# Tuning a minibinder against an AraC effector-binding domain

The starting design is a 93-residue minibinder that lays its first helix across its target, an AraC effector-binding domain-containing protein from the Rhizobium/Agrobacterium group. All structures and binding outcomes here are computed, and none has been measured.

Target: MEDLSPRIVGSPSMLMAVITREYAMGEIDGIPAQWQEFNRLYGALEDTVGDVAYGICTHEDGKDGHFNYHTAIEIAEPSSLLPAGFTFLSLPARVYAVFTLDGHVSGIPPLVQRIFTEWLPASGFRHGAFPDMLERYDERFDPKTGTGITEIWIPIES

Starting design: SSIFDSLSGDSAVIIFLAVDFFYLIKLFVRSGRIPEDEEEREKLLRILERTAEILRRKIRELEEEGDEENEEIIRNLREMYEVVLAFIERIRQ

Co-folded model of the target and the binder:
């Protein structure tokens, strides 16, 4: 198995237009409509930065066993004209370790396991507090097949 | 452009399984400890058992399709499934 070799990226703050859903761990049966809703609605957004979709994972202290998933695109500045269903999410400036998955999205779980059990312990970094993780999808990803390039962005602190 | 246009239903389910798994790894790898409180242990066990059942069902569905294209997907899901089973065993010890 190849050693992981992420890019280390200093990212400025990002303002995201998001559709957010809360999930209980272990209660993710069926096909989630969240990405379908996002795809239907994001074309009405103005001032988007690039053609990159993000899956943003966050959690709230005190809500054990739950997480929030945000389907997102970056926007340049706030707008009072967000389509229904969208809200704003600000990501602070962070340093990220960026891992590339080339294959089917089913490779994300084993990649995440290796990041947290192999790479991070040996890296000298700590996992940053917010966001928990980003999935970044650009034109190299084929949503019909779920294959291509996916980037996993993990915030890190020294 | 339409980056997620026509996202397949299987891919969407797998993406959410991956997020669920990320949070499970976070609990077991970073904490290193099984909760001492019985109610919290039972809650965690229920989460793991639900996740294992979803994985088992999806693996079985893909195996029954018989497509060689699914071999990568099945292999990855089996790897995840074995980790979840190991977590269940640790809690039941």
């Amino acid at each position: 198995m190849e050693d992981l070799s992420p890019r280390i990226v200093g990212s400025p703050s990002m303002l995201m237009a998001v559709i957010t859903r809360e999930y209980a761990m272990g209660e993710i049966d069926g096909i989630p409509a969240q990405w379908q809703e996002f795809n239907r609605l994001y074309g009405a957004l103005e001032d988007t930065v690039g053609d990159v979709a993000y899956g943003i994972c966050t959690h709230e202290d005190g809500k054990d066993g739950h997480f929030n998933y945000h389907t997102a695109i970056e926007i340049a500045e706030p707008s009072s004209l967000l389509p229904a269903g969208f809200t704003f999410l600000s990501l602070p400036a962070r340093v990220y370790a960026v891992f590339t998955l080339d294959g089917h999205v089913s490779g994300i779980p084993p990649l995440v396991q290796r990041i947290f059990t192999e790479w991070l312990p040996a890296s000298g970094f700590r996992h940053g507090a917010f966001p928990d993780m980003l999935e970044r999808y650009d034109e190299r990803f084929d949503p019909k097949t779920g294959t291509g390039i996916t980037e996993i962005w993990i915030p890190i602190e020294s | 452009s339409s980056i997620f246009d026509s996202l397949s239903g299987d891919s969407a389910v797998i993406i959410f399984l991956a997020v669920d798994f990320f949070y499970l790894i976070k609990l077991f790898v970073r904490s290193g400890r099984i909760p001492e409180d019985e109610e919290e242990r039972e809650k965690l066990l229920r989460i793991l058992e639900r996740t294992a059942e979803i994985l088992r069902r999806k693996i079985r569905e893909l195996e029954e399709e018989g497509d060689e294209e699914n071999e990568e997907i099945i292999r990855n899901l089996r790897e995840m499934y074995e980790v979840v089973l190991a977590f269940i065993e640790r809690i039941r010890q």

On binder helix 1, V19, F22 and Y23 meet a largely nonpolar surface that includes target C57, F67 and F116. The binder's N-terminal loop runs past target W35 and Y137, helix 2 borders the target's M25–I28 loop, and helix 3 reaches target H104 and S106. Each trial mutates the incumbent, the best binder so far.

## Helix 1 and its flanks

Trial 1. Do L to I at position 7 and V to Q at position 29 improve affinity?

Result: No, predicted affinity drops. Binder I7 keeps target W35 but loses P143, perhaps because its branching shortens its reach. Binder Q29 gains a hydrogen bond to the backbone of target F116, so a new bond does not guarantee a net gain.

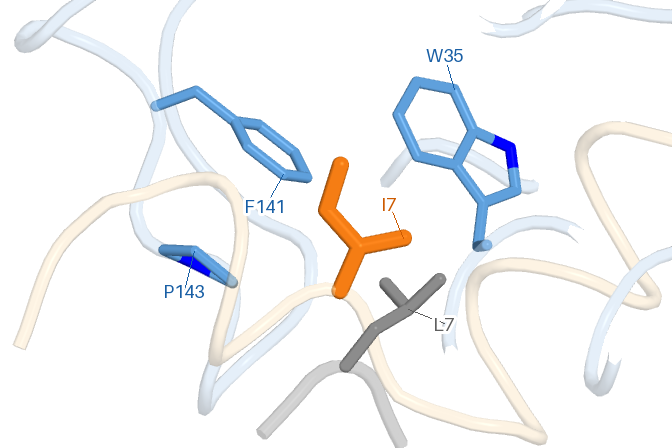
L to I at position 7, with the old side chain gray, the new one orange, and target W35, F141 and P143 blue. In every panel, a dashed line is a polar contact in that particular model; the discussion ignores those that don't recur across predictions.

Trial 2. How do F to Y at position 16 and F to W at position 21 rate as modifications?

Result: Harmful to predicted binding, most likely. Binder Y16 trades target Y23, P32, Q34 and Y69 for I28, and binder W21 only grazes target P109, where phenylalanine rests. Both larger aromatics appear to fit less closely.

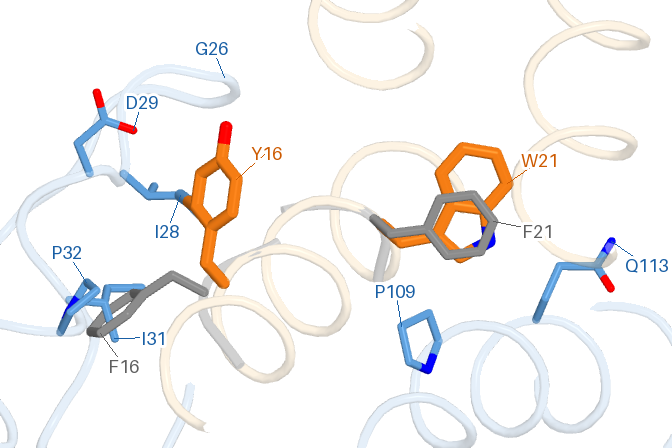
F to Y at position 16 and F to W at position 21, with target I28, P32, P109 and Q113.

Trial 3. Are L to F at position 17 and D to S at position 20 positive, negative or null for affinity?

Result: Negative, the prediction suggests. Position 17 moves from target I28 to P109. Binder S20 loses aspartate's hydrogen bond to the target G26 backbone and its contact with M25 and I28, probably loosening the hold on that loop.

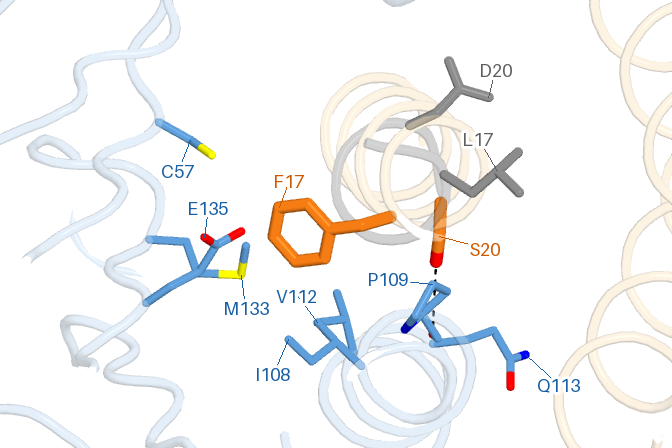
D to S at position 20 and L to F at position 17, with the old binder overlaid on the new pose beside target I108, P109 and V112.

Trial 4. With V to R at position 19 and V to I at position 83, is binding better or worse than the incumbent's?

Result: Far worse, as modelled. Binder R19 gains a hydrogen bond to target Y69 and a salt bridge to E135, while binder I83 meets target Q113. Fitting a long, charged side chain against target C57 and F67 may cost more than those bonds repay.

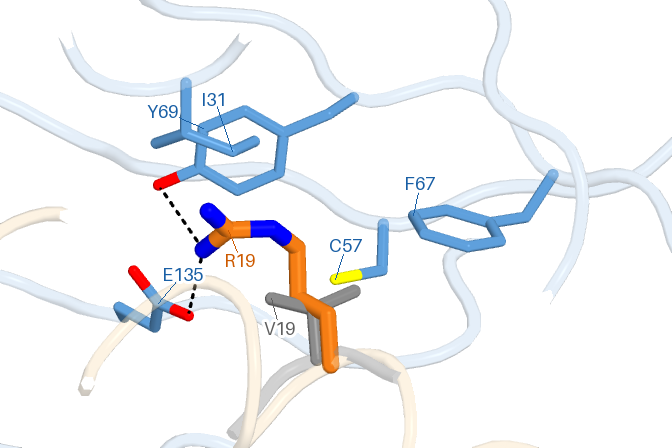
V to R at position 19, with target C57, F67, Y69 and E135.

Trial 5. Do F to M at position 22, L to F at position 24, R to K at position 50 and I to M at position 73 make a better, worse or equivalent binder?

Result: A worse binder, by prediction. Binder M22 loses target H127 and D132, and binder K50 exchanges a salt bridge with target E27 for a hydrogen bond to the G26 backbone. Positions 24 and 73 keep their partners, though that does not clear them of blame.

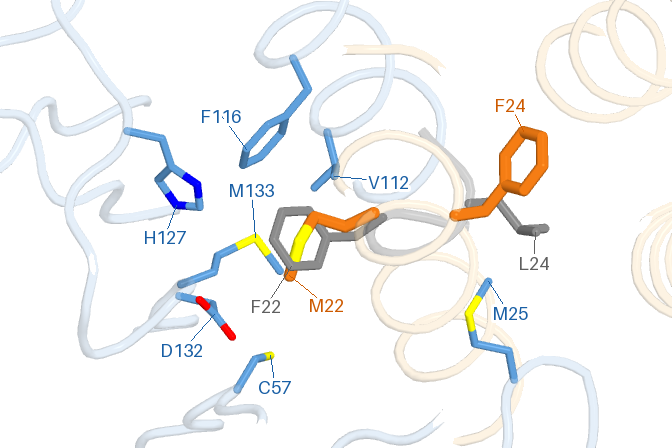
F to M at position 22 and L to F at position 24, with target M25, F116, H127 and D132.

Trial 6. How does binding shift, if at all, with D to S at position 20, F to Q at position 22, E to K at position 72 and V to Y at position 83?

Result: Predicted binding shifts sharply downward. Hydrogen bonds to the backbones of target G26 and H104 disappear, although binder Y83 reaches target Q113. Binder Q22 puts a polar amide against target V112, F116 and M133, probably a poor match.

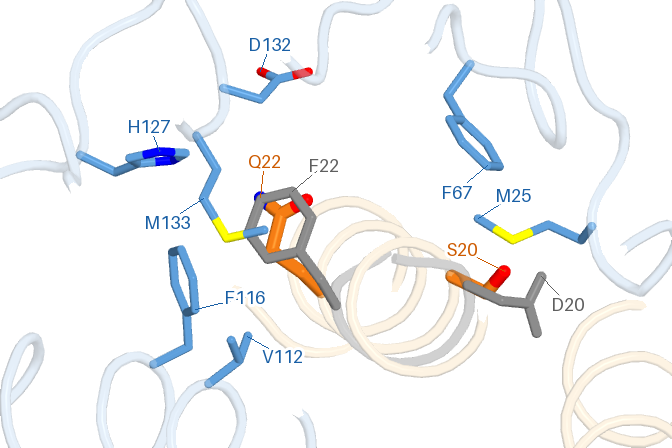
F to Q at position 22 and D to S at position 20, with target M25, V112, F116 and M133.

Trial 7. Do I to V at position 14, F to L at position 16, F to Q at position 21 and K to R at position 26 improve affinity?

Result: No, computed affinity drops. Binder V14 trades target V105 for P109, binder L16 shifts toward target I28 and I31, and binder Q21 leaves target P109 to bond with Q113. Binder R26 replaces a salt bridge to target D132 with a hydrogen bond to H59. No single cause stands out.

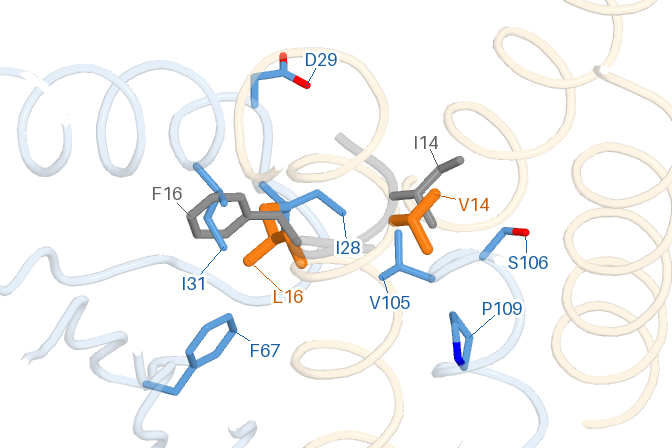
F to L at position 16 and I to V at position 14, with target I28, I31, V105 and P109.

Trial 8. How do L to N at position 7, S to T at position 11, I to G at position 15 and E to M at position 79 rate?

Result: Very harmful to predicted binding. The binder shifts, its N7 loses target W35 and P143, and its G15 only skims target V105. Binder T11 and M79 settle against target H104 and P110, respectively. Lost nonpolar contact may explain the drop, and glycine may also weaken the helix.

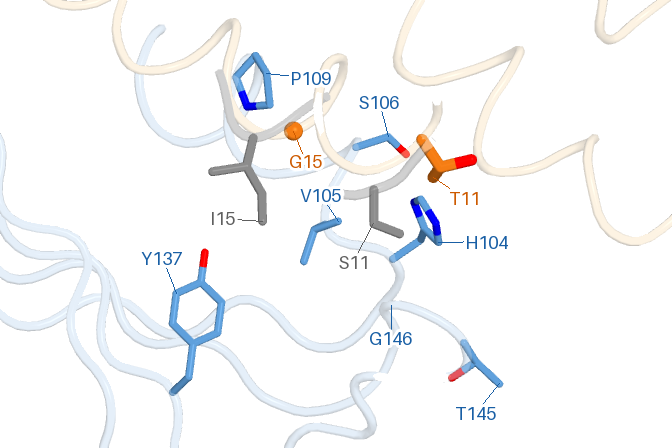
I to G at position 15 and S to T at position 11, with target H104, V105 and S106.

## Around target D132 and M25

Trial 9. Are S to H at position 6, I to V at position 15, Y to R at position 23 and R to K at position 30 positive, negative or null?

Result: Negative for predicted affinity, most likely. Binder R23 forms a salt bridge with target D132 but loses C57 and the hydrogen bond to the T58 backbone. Binder H6 gains target P143 and K144, while binder V15 and K30 lose firm contact.

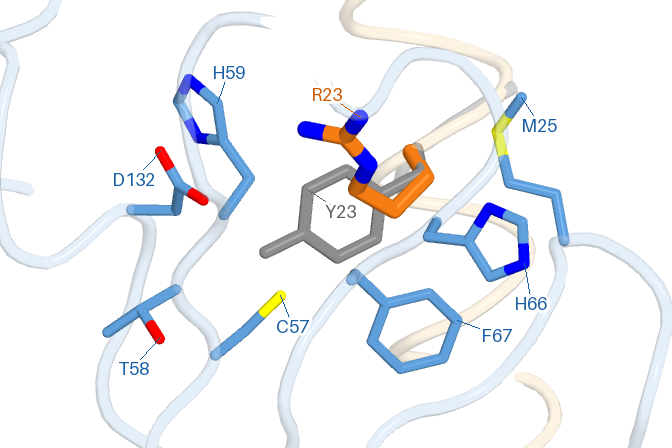
Y to R at position 23, with target C57, T58, H59 and D132.

Trial 10. With S to G at position 6 and Y to M at position 23, is binding better or worse?

Result: Predicted to be worse than the incumbent's. Position 6 makes little contact either way. Binder M23 keeps target M25, C57 and F67 but lacks the hydrogen bonds to T58 and D132. Together with trial 9, this suggests the site suits tyrosine's combination of ring and hydroxyl.

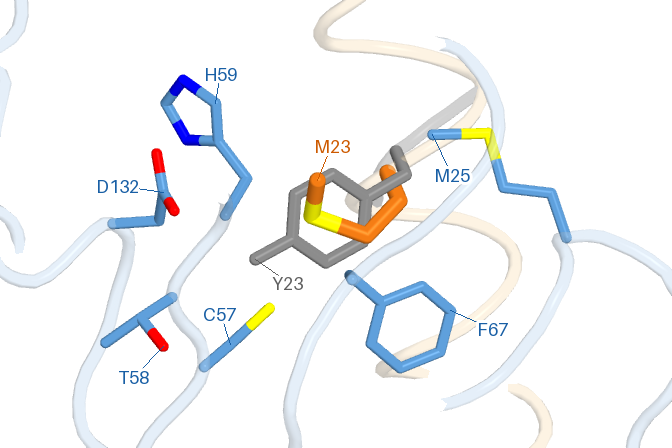
Y to M at position 23, with target M25, T58, F67 and D132.

Trial 11. Does L to R at position 24 make a better, worse or equivalent binder?

Result: A worse binder, as computed. Leucine lies against target M25, whereas arginine only brushes M25 and G26. This lone mutation suggests that a charged side chain covers the methionine poorly.

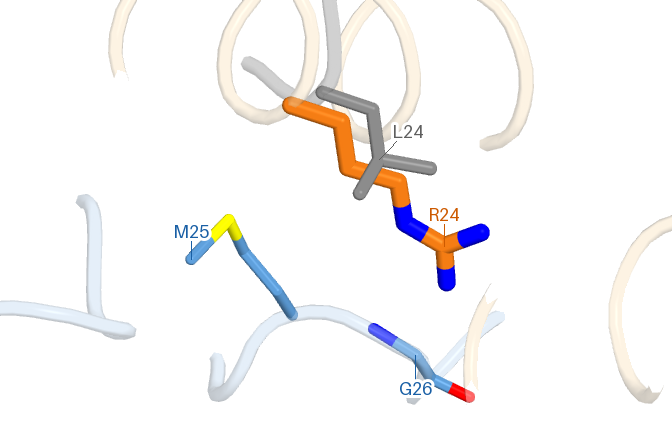
L to R at position 24, with target M25 and G26.

## The N-terminal loop and the helices

Trial 12. How does binding shift, if at all, with F to L at position 4 and V to G at position 19?

Result: Modelled binding shifts downward. Binder L4 keeps its partners and adds target A53 and F141. Binder G19 loses close contact with target C57, F67 and Y69, making the missing valine the likelier cause.

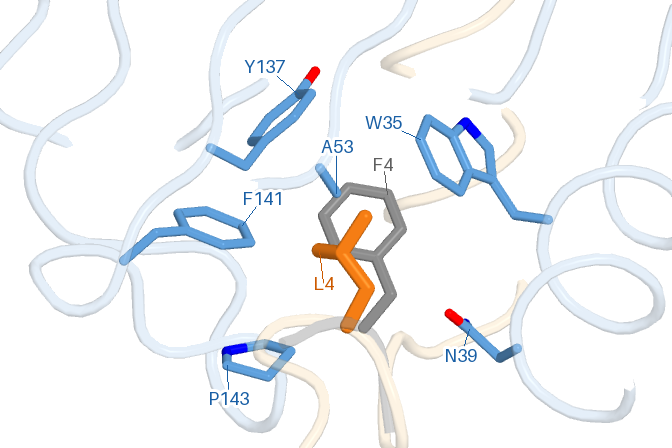
F to L at position 4, with target W35, A53, Y137 and F141.

Trial 13. Does I to L at position 73 improve affinity?

Result: No, predicted affinity drops steeply. On helix 3, binder L73 keeps target H104 but loses S106, and binder F16 slips from target P32 and Q34 toward E27 and I31. Side-chain shape may matter, but these changes hardly explain so large a drop.

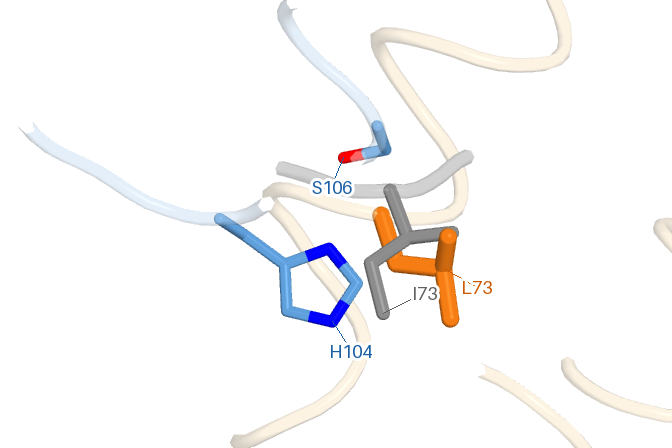
I to L at position 73, with target H104 and S106.

Trial 14. How does S to N at position 1 rate as a modification?

Result: Beneficial to predicted binding, most likely, and N1 joins the incumbent. It keeps the backbone hydrogen bond to target Y42 and now nestles against that residue, while losing the bond to target D51. The added contact may outweigh both that loss and a new like-charge approach between binder E40 and target D64.

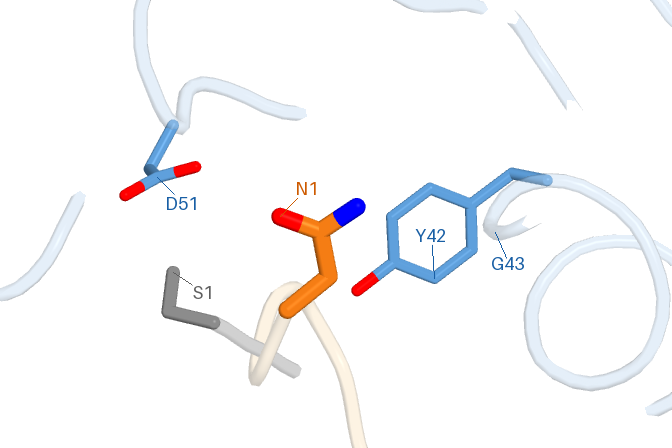
S to N at position 1, with target Y42, G43 and D51.

Trial 15. Are V to I at position 19 and L to N at position 24 positive, negative or null?

Result: Strongly negative for expected affinity. Binder I19 keeps target C57, F67 and Y69, while binder N24 nearly loses target M25. That echoes trial 11, although crowding by the larger isoleucine could contribute.

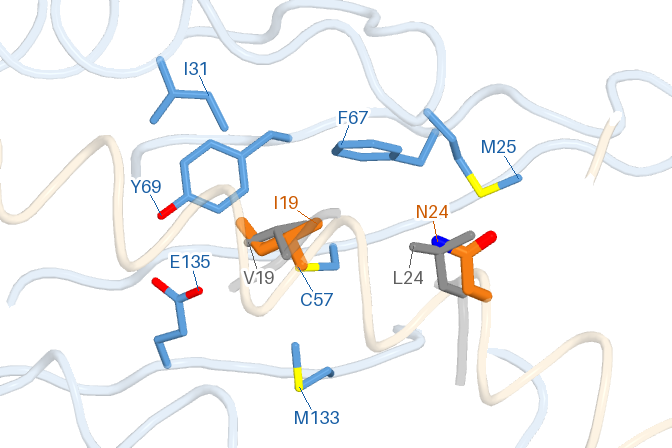
V to I at position 19 and L to N at position 24, with target M25, C57, F67 and Y69.

Trial 16. With F to A at position 16 and K to L at position 26, is binding better or worse?

Result: Predicted to be better than the incumbent's, so both mutations carry forward. Binder A16 gives up the ring's partners to sit against target I28 and I31. Binder L26 keeps target H127 and adds F116, replacing a lysine that in the incumbent already lacks its salt bridge to target D132. Less crowding, added nonpolar contact or both may help.

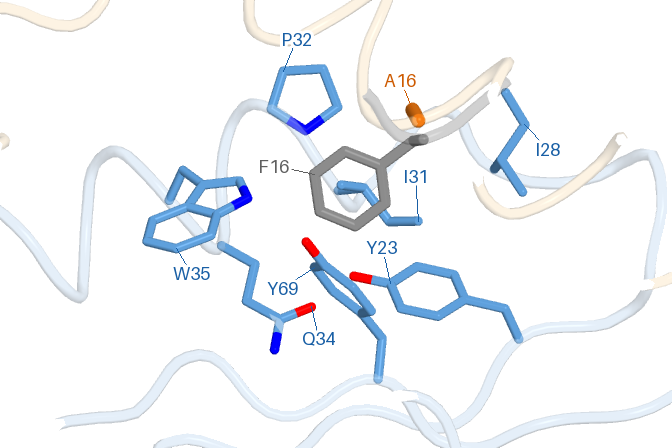
F to A at position 16, with target Y23, I28, I31 and P32.

Trial 17. Do S to I at position 2, F to M at position 4, S to G at position 6 and V to Y at position 13 make a better, worse or equivalent binder?

Result: About equivalent, by prediction, so the incumbent stays. Binder I2 gains target Y42, and binder Y13 gains target I28 and P32. Binder M4 sheds target A53 and binder G6 loosens from target K144, so gains and losses may cancel.

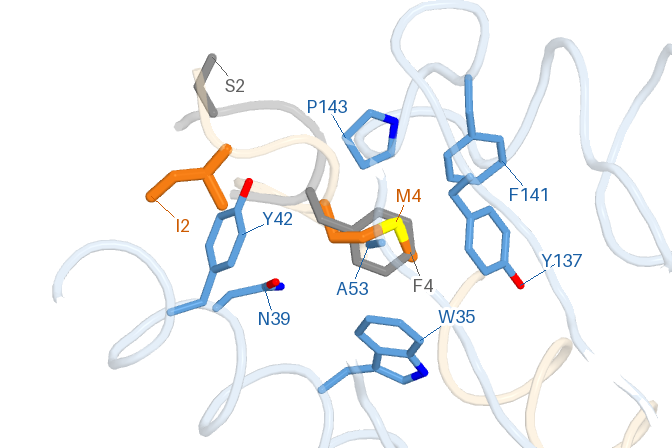
F to M at position 4 and S to I at position 2, with target W35, Y42, Y137 and F141.

Trial 18. How does binding shift, if at all, with I to P at position 3, F to M at position 4, D to N at position 20 and R to V at position 30?

Result: Predicted binding shifts upward, and all four mutations are kept. Binder P3 lies along target D51, V52 and A53, perhaps stiffening its own loop, while binder M4 retains target W35, Y137 and F141. Unlike serine, binder N20 preserves the bond to the target G26 backbone. Binder V30 trades target H127 for nonpolar F116. The credit cannot be assigned to any one mutation.

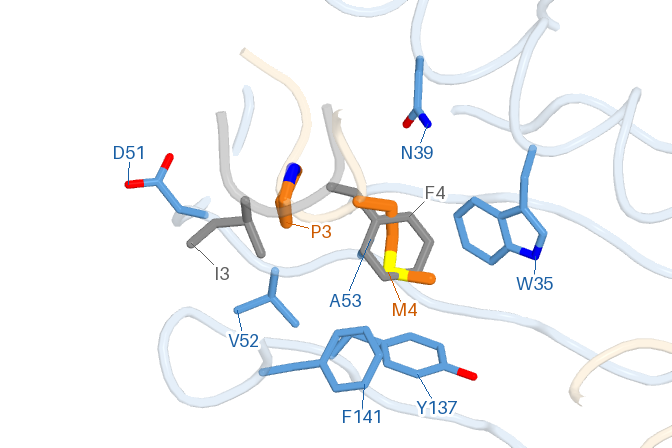
F to M at position 4 and I to P at position 3, with target W35, D51, V52, A53 and Y137.

## The whole interface

The best design comes from trial 18 and is predicted to bind far better than the start. It carries N1, P3, M4, A16, N20, L26 and V30.

Final design: NSPMDSLSGDSAVIIALAVNFFYLILLFVVSGRIPEDEEEREKLLRILERTAEILRRKIRELEEEGDEENEEIIRNLREMYEVVLAFIERIRQ

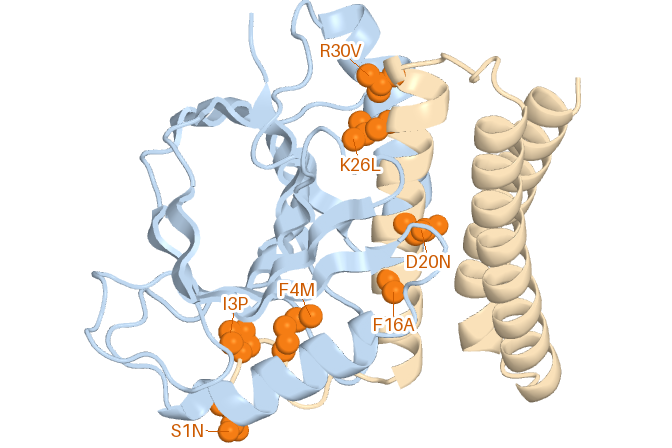
The final complex, with the target pale blue, the binder pale orange and side chains that differ from the start as orange spheres.

The predictions favor a closely fitting, mostly nonpolar face on binder helix 1: compact V19 against target C57, F67 and Y69, aromatic F22 against target V112, F116 and M133, I15 against target V105, and L24 against target M25. They also favor well-placed hydrogen bonds, from binder Y23 to target T58 and D132, and from D or N at position 20 to the target G26 backbone. Small A16 and nonpolar L26 and V30 do well in the combinations tried.

On the flanks, the predictions favor binder N1, P3 along the target's strand, nonpolar residues at positions 4 and 7 near target W35, and I73 beside target H104 and S106.

They disfavor polar or charged replacements at position 24 and even the conservative leucine at 73. With less certainty, because these mutations come in groups, they also disfavor glycine at 15 or 19, arginine at 19, serine at 20, and removing the rings at 22 and 23. Throughout, the fit of a side chain appears to matter more than simply adding bonds.